Client: Which surface of my target, a bacterial DsrE family protein, does this 77-residue minibinder cover?

Target: MNTETRDLVVVVTHGIDHELSSVGLVIALGGMTSGLKVSIFLTSSGVDLVRRGAADTTHVKPLEPLADMLRDFVARGGTLWACTPCVKSRGYTQENLMEGVVIAGSSVMHELIKRGAATLSF

Starting binder: SGPAPVSDADDEELRRMFMIFIEYPEKMADEFEKFFRRKGFKEVDEFAREAREAAKKGPYALIEVVIKYYAKLVASQ

Predicted complex (target, then binder):
């Protein structure tokens, strides 16, 4: 298979109020616009980004509001993973998370990396 | 020797360079050009031209160019 679309995996480790978390979303959206297939893997405090309603109050200026970026990413077909042990340790279930999130272990990233995905972490 | 690979040792530097976007977007292109040259990236001159043009359009256009060429660097390794 000739591949014209390269994978980018964006790992977000910081919580909802950290500037790096919002920068990670900007990078993920920019990657999609650049023609990459983008997956976000949320781990550690990063899973809090997708707790239902949590991002609604986060706006790191001059970036777009975090909730809008998350919604746009999913609407544009991005893959949004929340790390299984991180979700479980917080007592979250699927119903606690925004629509479009997949609870998954790190093996989903590893498969993309084996196929040559670029990785950036925030 | 050949191009230096991107590794875990680069993670903090990459994060810092992307954070320049918030405060000093015009410097982000310069920092990535230096990074790409240090890695021996063959397309660094193309990056520099495209990034300069994109910076005139705004920081989001610049980010798109940076990510495009970063993915090319990783693919070359």
């Amino acid at each position: 298979m000739n591949t014209e679309t390269r994978d980018l995996v964006v790992v977000v480790t910081h919580g909802i109020d950290h500037e790096l978390s919002s920068v990670g979303l900007v990078i993920a959206l920019g990657g999609m616009t650049s023609g990459l297939k983008v997956s976000i893997f949320l781990t550690s405090s990063g899973v809090d980004l997708v707790r239902r309603g949590a991002a609604d109050t986060t706006h790191v200026k001059p970036l777009e509001p975090l909730a809008d970026m998350l919604r746009d990413f999913v609407a544009r077909g991005g893959t949004l993973w929340a790390c299984t042990p991180c979700v479980k340790s917080r007592g979250y279930t699927q119903e606690n998370l925004m629509e479009g999130v997949v609870i998954a272990g790190s093996s989903v990233m590893h498969e993309l990396i084996k196929r040559g995905a670029a990785t950036l972490s925030f | 020797s050949g191009p230096a690979p991107v590794s875990d040792a680069d993670d903090e530097e990459l994060r810092r360079m992307f954070m320049i976007f918030i405060e000093y977007p015009e410097k982000m292109a310069d920092e990535f050009e230096k990074f790409f040259r240090r890695k021996g990236f063959k397309e660094v001159d193309e990056f520099a031209r495209e990034a300069r043009e994109a910076a005139k359009k705004g920081p989001y256009a610049l980010i798109e160019v940076v990510i495009k060429y970063y993915a090319k660097l990783v693919a070359s390794q």

Consultant: Binder helices 1 and 4 cover a largely hydrophobic patch, formed by the target's helix from E19 to S34 and its strand from A118 to F122. All structures and outcomes here are computed predictions, not measurements. Each design is compared with the parent, the best so far.

Client: Binder I63 rests on target I27. True or false: I63L is predicted to bind less tightly than the parent.

Consultant: True, far less tightly. No reliable complex emerges. Leucine is the same size but branches differently, so this spot seems sensitive to shape.

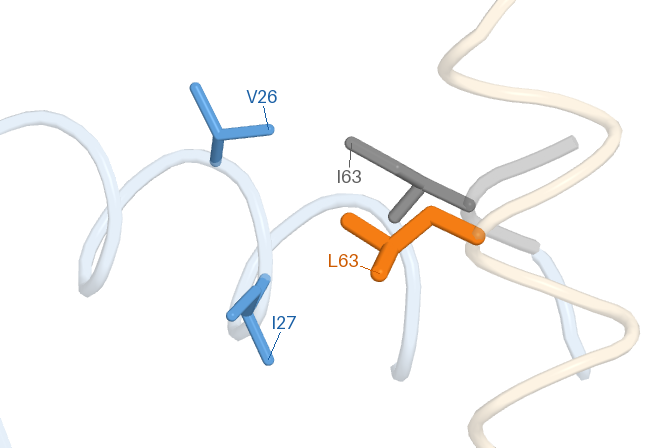
I63L beside target V26 and I27, with the old side chain gray, the new one orange and target residues blue. Here and below, any dashes link polar atoms that lie close in one sampled model; the text goes by what most predictions agree on, which may be fewer bonds.

Client: Is R15Q+M19L+Y60F favourable? Binder R15 contacts target L20 and F122 and hydrogen-bonds to S121. Binder M19 meets target E19, L20 and V23, and binder Y60 meets target V26.

Consultant: No, it is predicted to be highly unfavourable. The binder's placement becomes uncertain, and no single edit can be blamed.

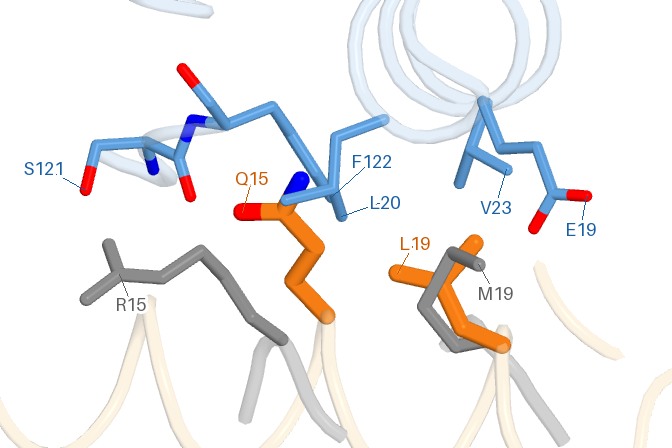
R15Q+M19L, overlaid on the parent's pose, near target E19, L20, V23, S121 and F122.

Client: Tag F18L+E64L+I67W as better, worse or tie. Binder F18 lies against target I27, L120 and F122, binder E64 against target G30, T33 and S34, and binder I67 against target I27, G30 and G31.

Consultant: Far worse in the prediction, with no dependable pose. Tryptophan may crowd the target helix, or leucine may underfill the phenylalanine's space.

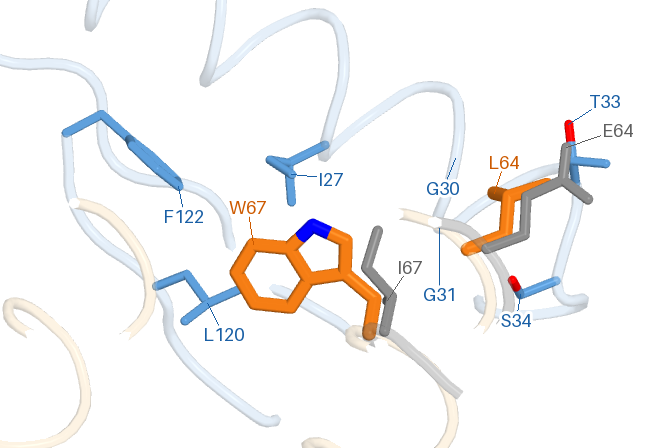
I67W+E64L, overlaid on the parent's pose, near target I27, G30, G31, T33 and S34.

Client: Can D11K+I63A+E64A be regarded as beneficial? Binder D11 grazes target S121, while the other two residues sit against target I27, G30, T33 and S34.

Consultant: Yes, predicted binding improves, and this becomes the parent. Binder K11 hydrogen-bonds to target T119, and binder A63 skims target V26 and I27. Binder A64 keeps the glutamate's contacts, including a backbone hydrogen bond to target S34, suggesting that the acid is dispensable. Binder R15 and F18 lose contacts with target S121 and L120, respectively. The gain belongs to the edits as a group.

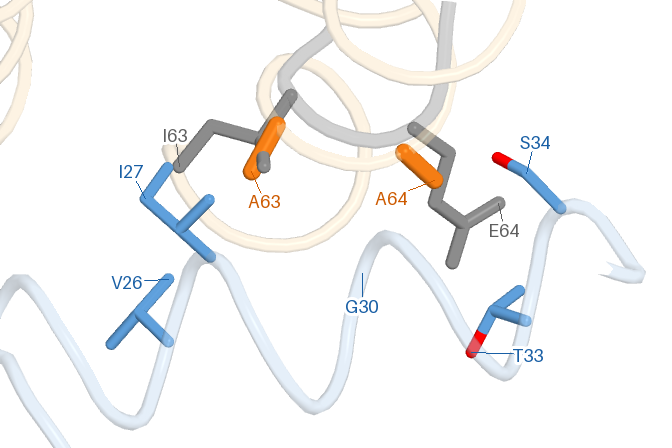
E64A+I63A beside target V26, I27, G30, T33 and S34.

Client: Does M19R+Y60R+V66A raise, lower or preserve binding? Binder M19 now touches target L20, and binder V66 has no lasting contact. Binder Y60 lies against target V26, L63, E64 and M69, hydrogen-bonding to that glutamate's backbone.

Consultant: It lowers predicted binding. Binder R19 forms a salt bridge with target E19. Binder R60 pairs with target E64 and D72 but approaches the positive target R76. The bridges may not repay that repulsion and the lost aromatic packing.

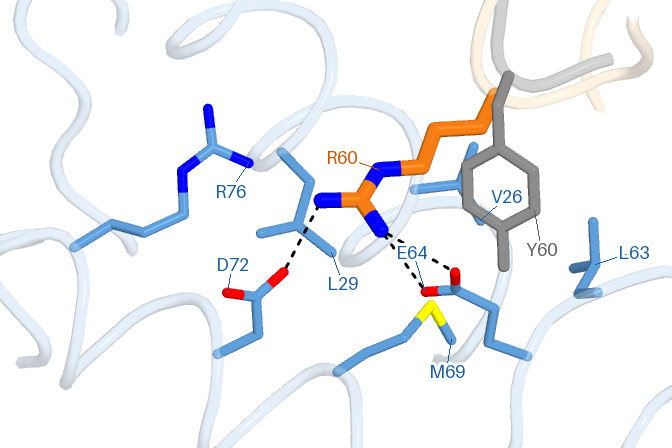
Y60R among target V26, L29, L63, E64, M69, D72 and R76.

Client: Binder K11 hydrogen-bonds to target T119. Sort K11T: stronger binder, weaker binder or no change.

Consultant: A much weaker binder, as modelled, without a trustworthy pose. Threonine may be too short for that bond, but the starting aspartate docks without it, so the explanation is incomplete.

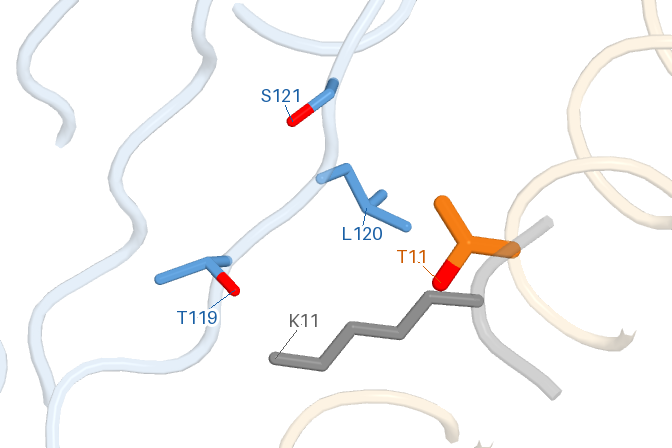
K11T beside target T119, L120 and S121.

Client: True or false: R15S+A63M+A71M binds less tightly. Binder R15 contacts target L20 and F122, binder A63 skims target V26 and I27, and binder A71 meets target L36.

Consultant: True, by a wide predicted margin. No convincing complex forms. Serine may give up packing while the methionines overfill small spaces.

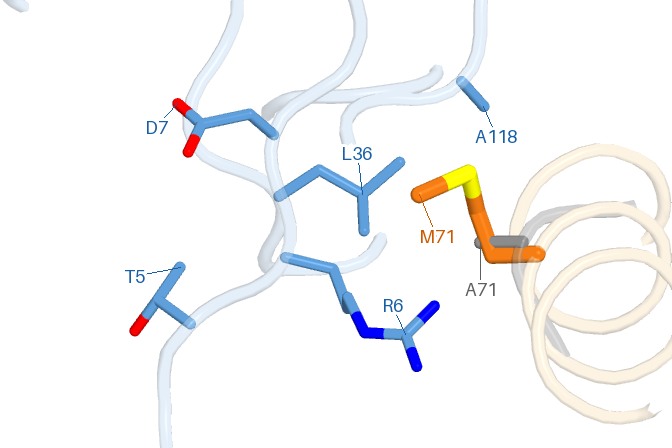
A71M near target T5, R6, D7, L36 and A118.

Client: Is I22L+Y60R+Y70F a favourable change? Binder I22 touches target V23, P62 and L63, and binder Y60 covers the patch around target V26 and M69. Binder Y70 meets target A118 and L120 and hydrogen-bonds to the T119 backbone.

Consultant: No, the prediction is unfavourable. Binder L22 loses target V23, and binder F70, lacking the hydroxyl, keeps only target L120. Binder R60 again forms salt bridges close to target R76. Any of these could contribute.

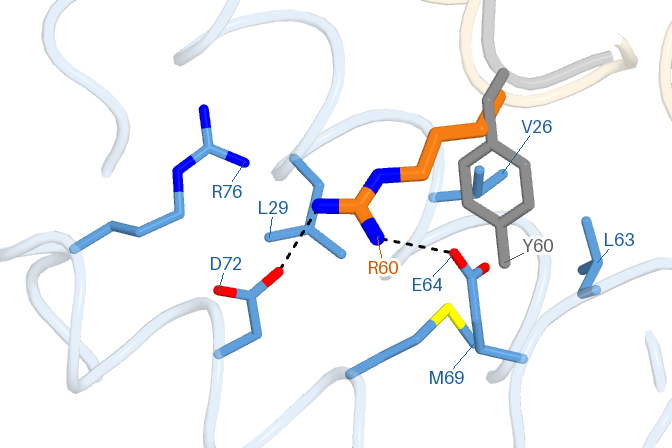
Y60R with target V26, L29, E64, D72 and R76.

Client: Better, worse or tie for Y60R+A64E+V74I? Binder Y60 covers that same patch, binder A64 meets target G30, T33 and S34, and binder V74 touches target A118.

Consultant: Worse, as computed. Binder I74 keeps target A118, but binder E64 retains only target G30. Binder R60 pairs with target E64, still near target R76. Every design with Y60R falls behind, which casts suspicion on it without isolating it.

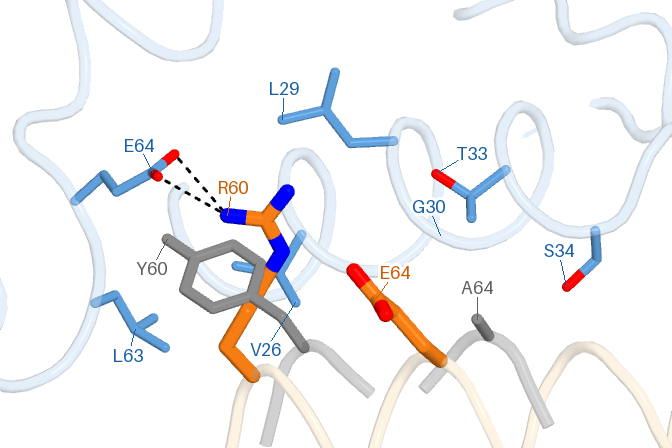
Y60R+A64E near target V26, G30, T33, S34 and E64.

Client: Binder Y24 sits in a loop without persistent target contact. Is Y24S beneficial?

Consultant: No, it is predicted to be detrimental. Serine makes no lasting contact either, so the interface contacts don't explain the loss.

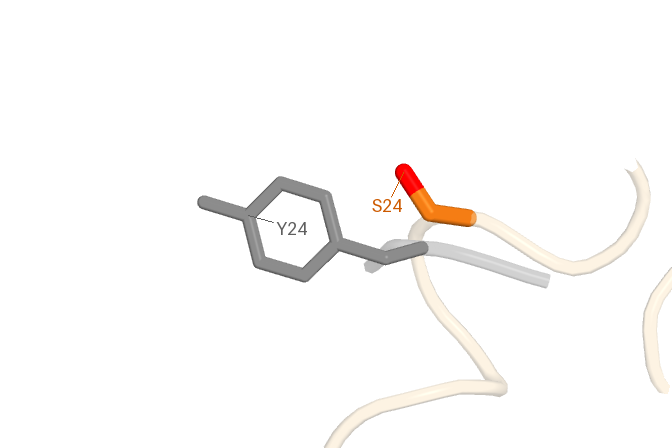
Y24S, with no target residue near enough to draw.

Client: What does L14G+F21V+Y60F do to binding? Binder L14 rests on target L120, binder F21 on target I27, and binder Y60 both packs and hydrogen-bonds at target E64.

Consultant: It sharply lowers expected binding, leaving the pose unresolved. Glycine may destabilise helix 1, valine offers less surface, and phenylalanine lacks a hydroxyl, but their effects can't be separated.

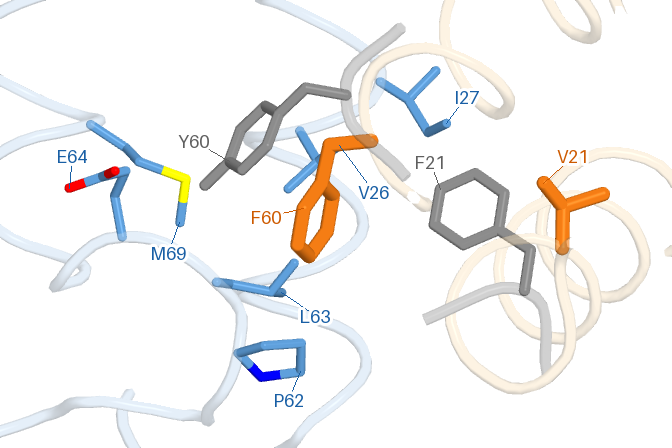
Y60F+F21V, overlaid on the parent's pose, near target V26, I27, L63, E64 and M69.

Client: Is M19R+A64E+A75R stronger, weaker or unchanged? Binder M19 meets target L20, binder A64 meets target G30, T33 and S34, and binder A75 has no stable partner in this parent.

Consultant: Far weaker, by prediction. Binder R19 bridges to target E19, binder E64 keeps the alanine's contacts, and binder R75 lies against the like-charged target R6. Repulsion may contribute here, though the contacts hardly explain so large a drop.

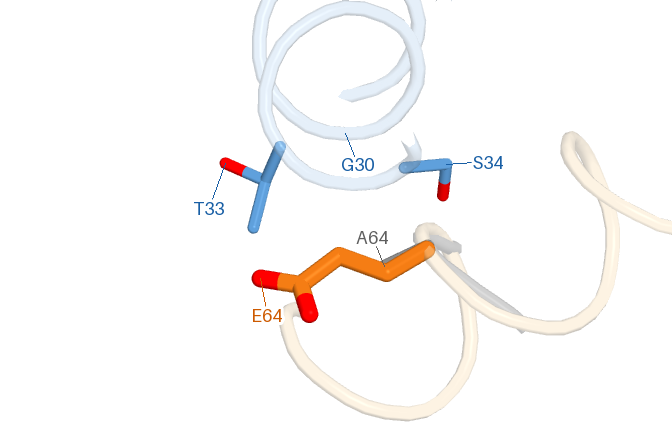
A64E beside target G30, T33 and S34.

Client: Binder E23, on helix 1, has no regular target contact. True or false: E23K binds less tightly.

Consultant: False; it is predicted to bind far more tightly and becomes the parent. Binder K23 only brushes target E19, K61 and P62. Binder I22 loses target P62, and binder A64 loses its bond to target S34. Reversing a negative charge near target E19 may help, but no firm new contact accounts for the gain.

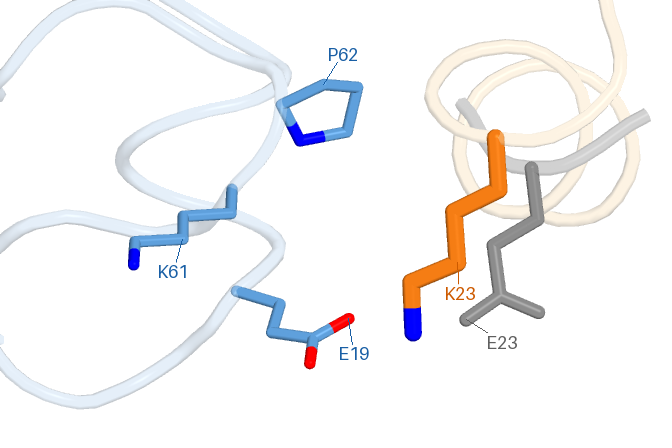
E23K near target E19, K61 and P62.

Client: Would R15V+A63W+S76L be favourable? Binder R15 contacts target L20, F122 and the S121 backbone. Binder A63 grazes target V26, I27 and G30, and binder S76 has no consistent contact.

Consultant: No, it is strongly unfavourable in the model, with no credible placement. Valine lacks arginine's reach, and tryptophan is probably too bulky so near the target helix.

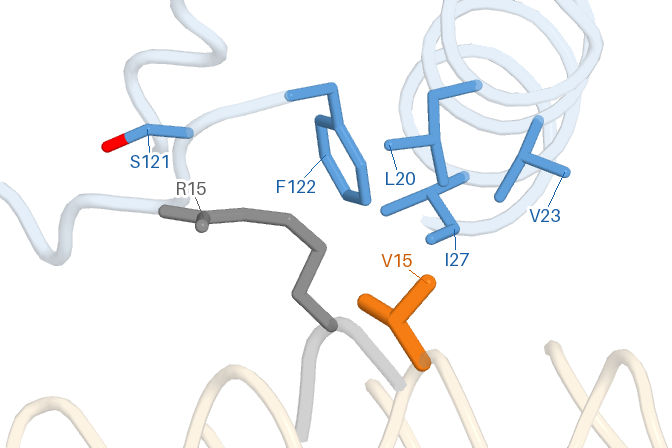
R15V near target L20, V23, I27, S121 and F122.

Client: How would you tag I22M+Y70S+A75L? Binder I22 touches target V23 and L63, binder Y70 spans target A118 to L120, and binder A75 now meets target R6.

Consultant: Far worse, as predicted, and the pose is uncertain. Removing the aromatic ring from the target strand is one plausible cause.

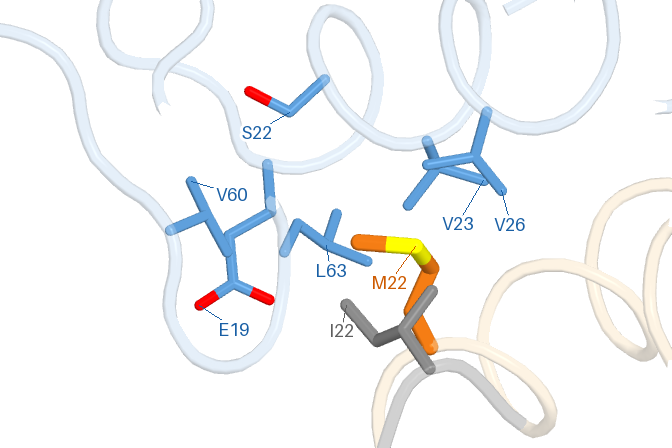
I22M, overlaid on the parent's pose, near target E19, S22, V23, V26, V60 and L63.

Client: Does K11E+F21M+A75R benefit binding? Binder K11 hydrogen-bonds to target T119, binder F21 rests on target I27, and binder A75 on target R6.

Consultant: Yes, it is predicted to be beneficial and is carried forward. The new contacts are all light: binder E11 with target T119 to S121, binder M21 with target I27, and binder R75 with target E4. Binder A64 regains its bond to target S34, while binder Y70 loses target A118 and T119. The arginine may be better placed near an acid than against target R6, but the cause remains unclear.

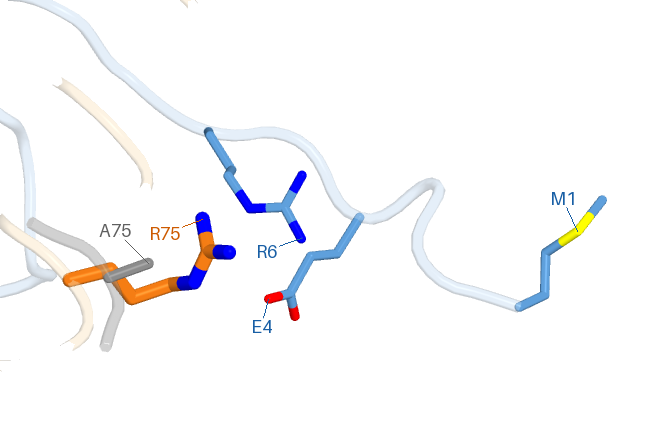
A75R near target M1, E4 and R6.

Client: Which design is best overall?

Consultant: That one, with D11E+F21M+E23K+I63A+E64A+A75R relative to the start. Its predicted binding is far better than the starting binder's, and its interface is confidently modelled.

Final binder: SGPAPVSDADEEELRRMFMIMIKYPEKMADEFEKFFRRKGFKEVDEFAREAREAAKKGPYALAAVVIKYYAKLVRSQ

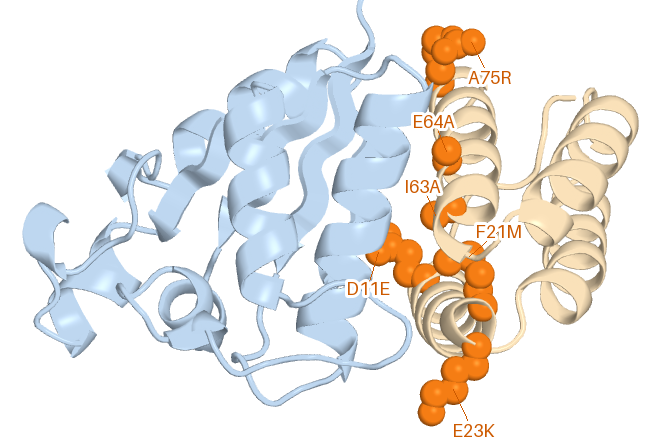
The final complex, with the target pale blue, the binder pale orange and side chains that differ from the start as orange spheres.

Client: What does this target want from a binder?

Consultant: The predictions favour hydrophobic packing edged with hydrogen bonds. On helix 1, they favour a long R15 reaching target L20, F122 and the S121 backbone, and an aromatic F18 against target I27, L120 and F122. The binder's nonpolar M19 and I22 cover target L20, V23 and L63.

On helix 4, they favour tyrosines at 60 and 70, against target V26 and L120 respectively, and an aliphatic I67 against target L8 and I27. Alanine suits binder positions 63, 64 and 71, with valine at 74. At the rim, lysine at binder position 23 gives the only gain traceable to one edit.

They disfavour the binder edits I63L, K11T and Y24S, each tested alone. Combined edits also argue, less directly, against shortening binder R15 or Y70, adding bulk at 63, 67 or 71, and trading packing for arginine salt bridges at 19 or 60.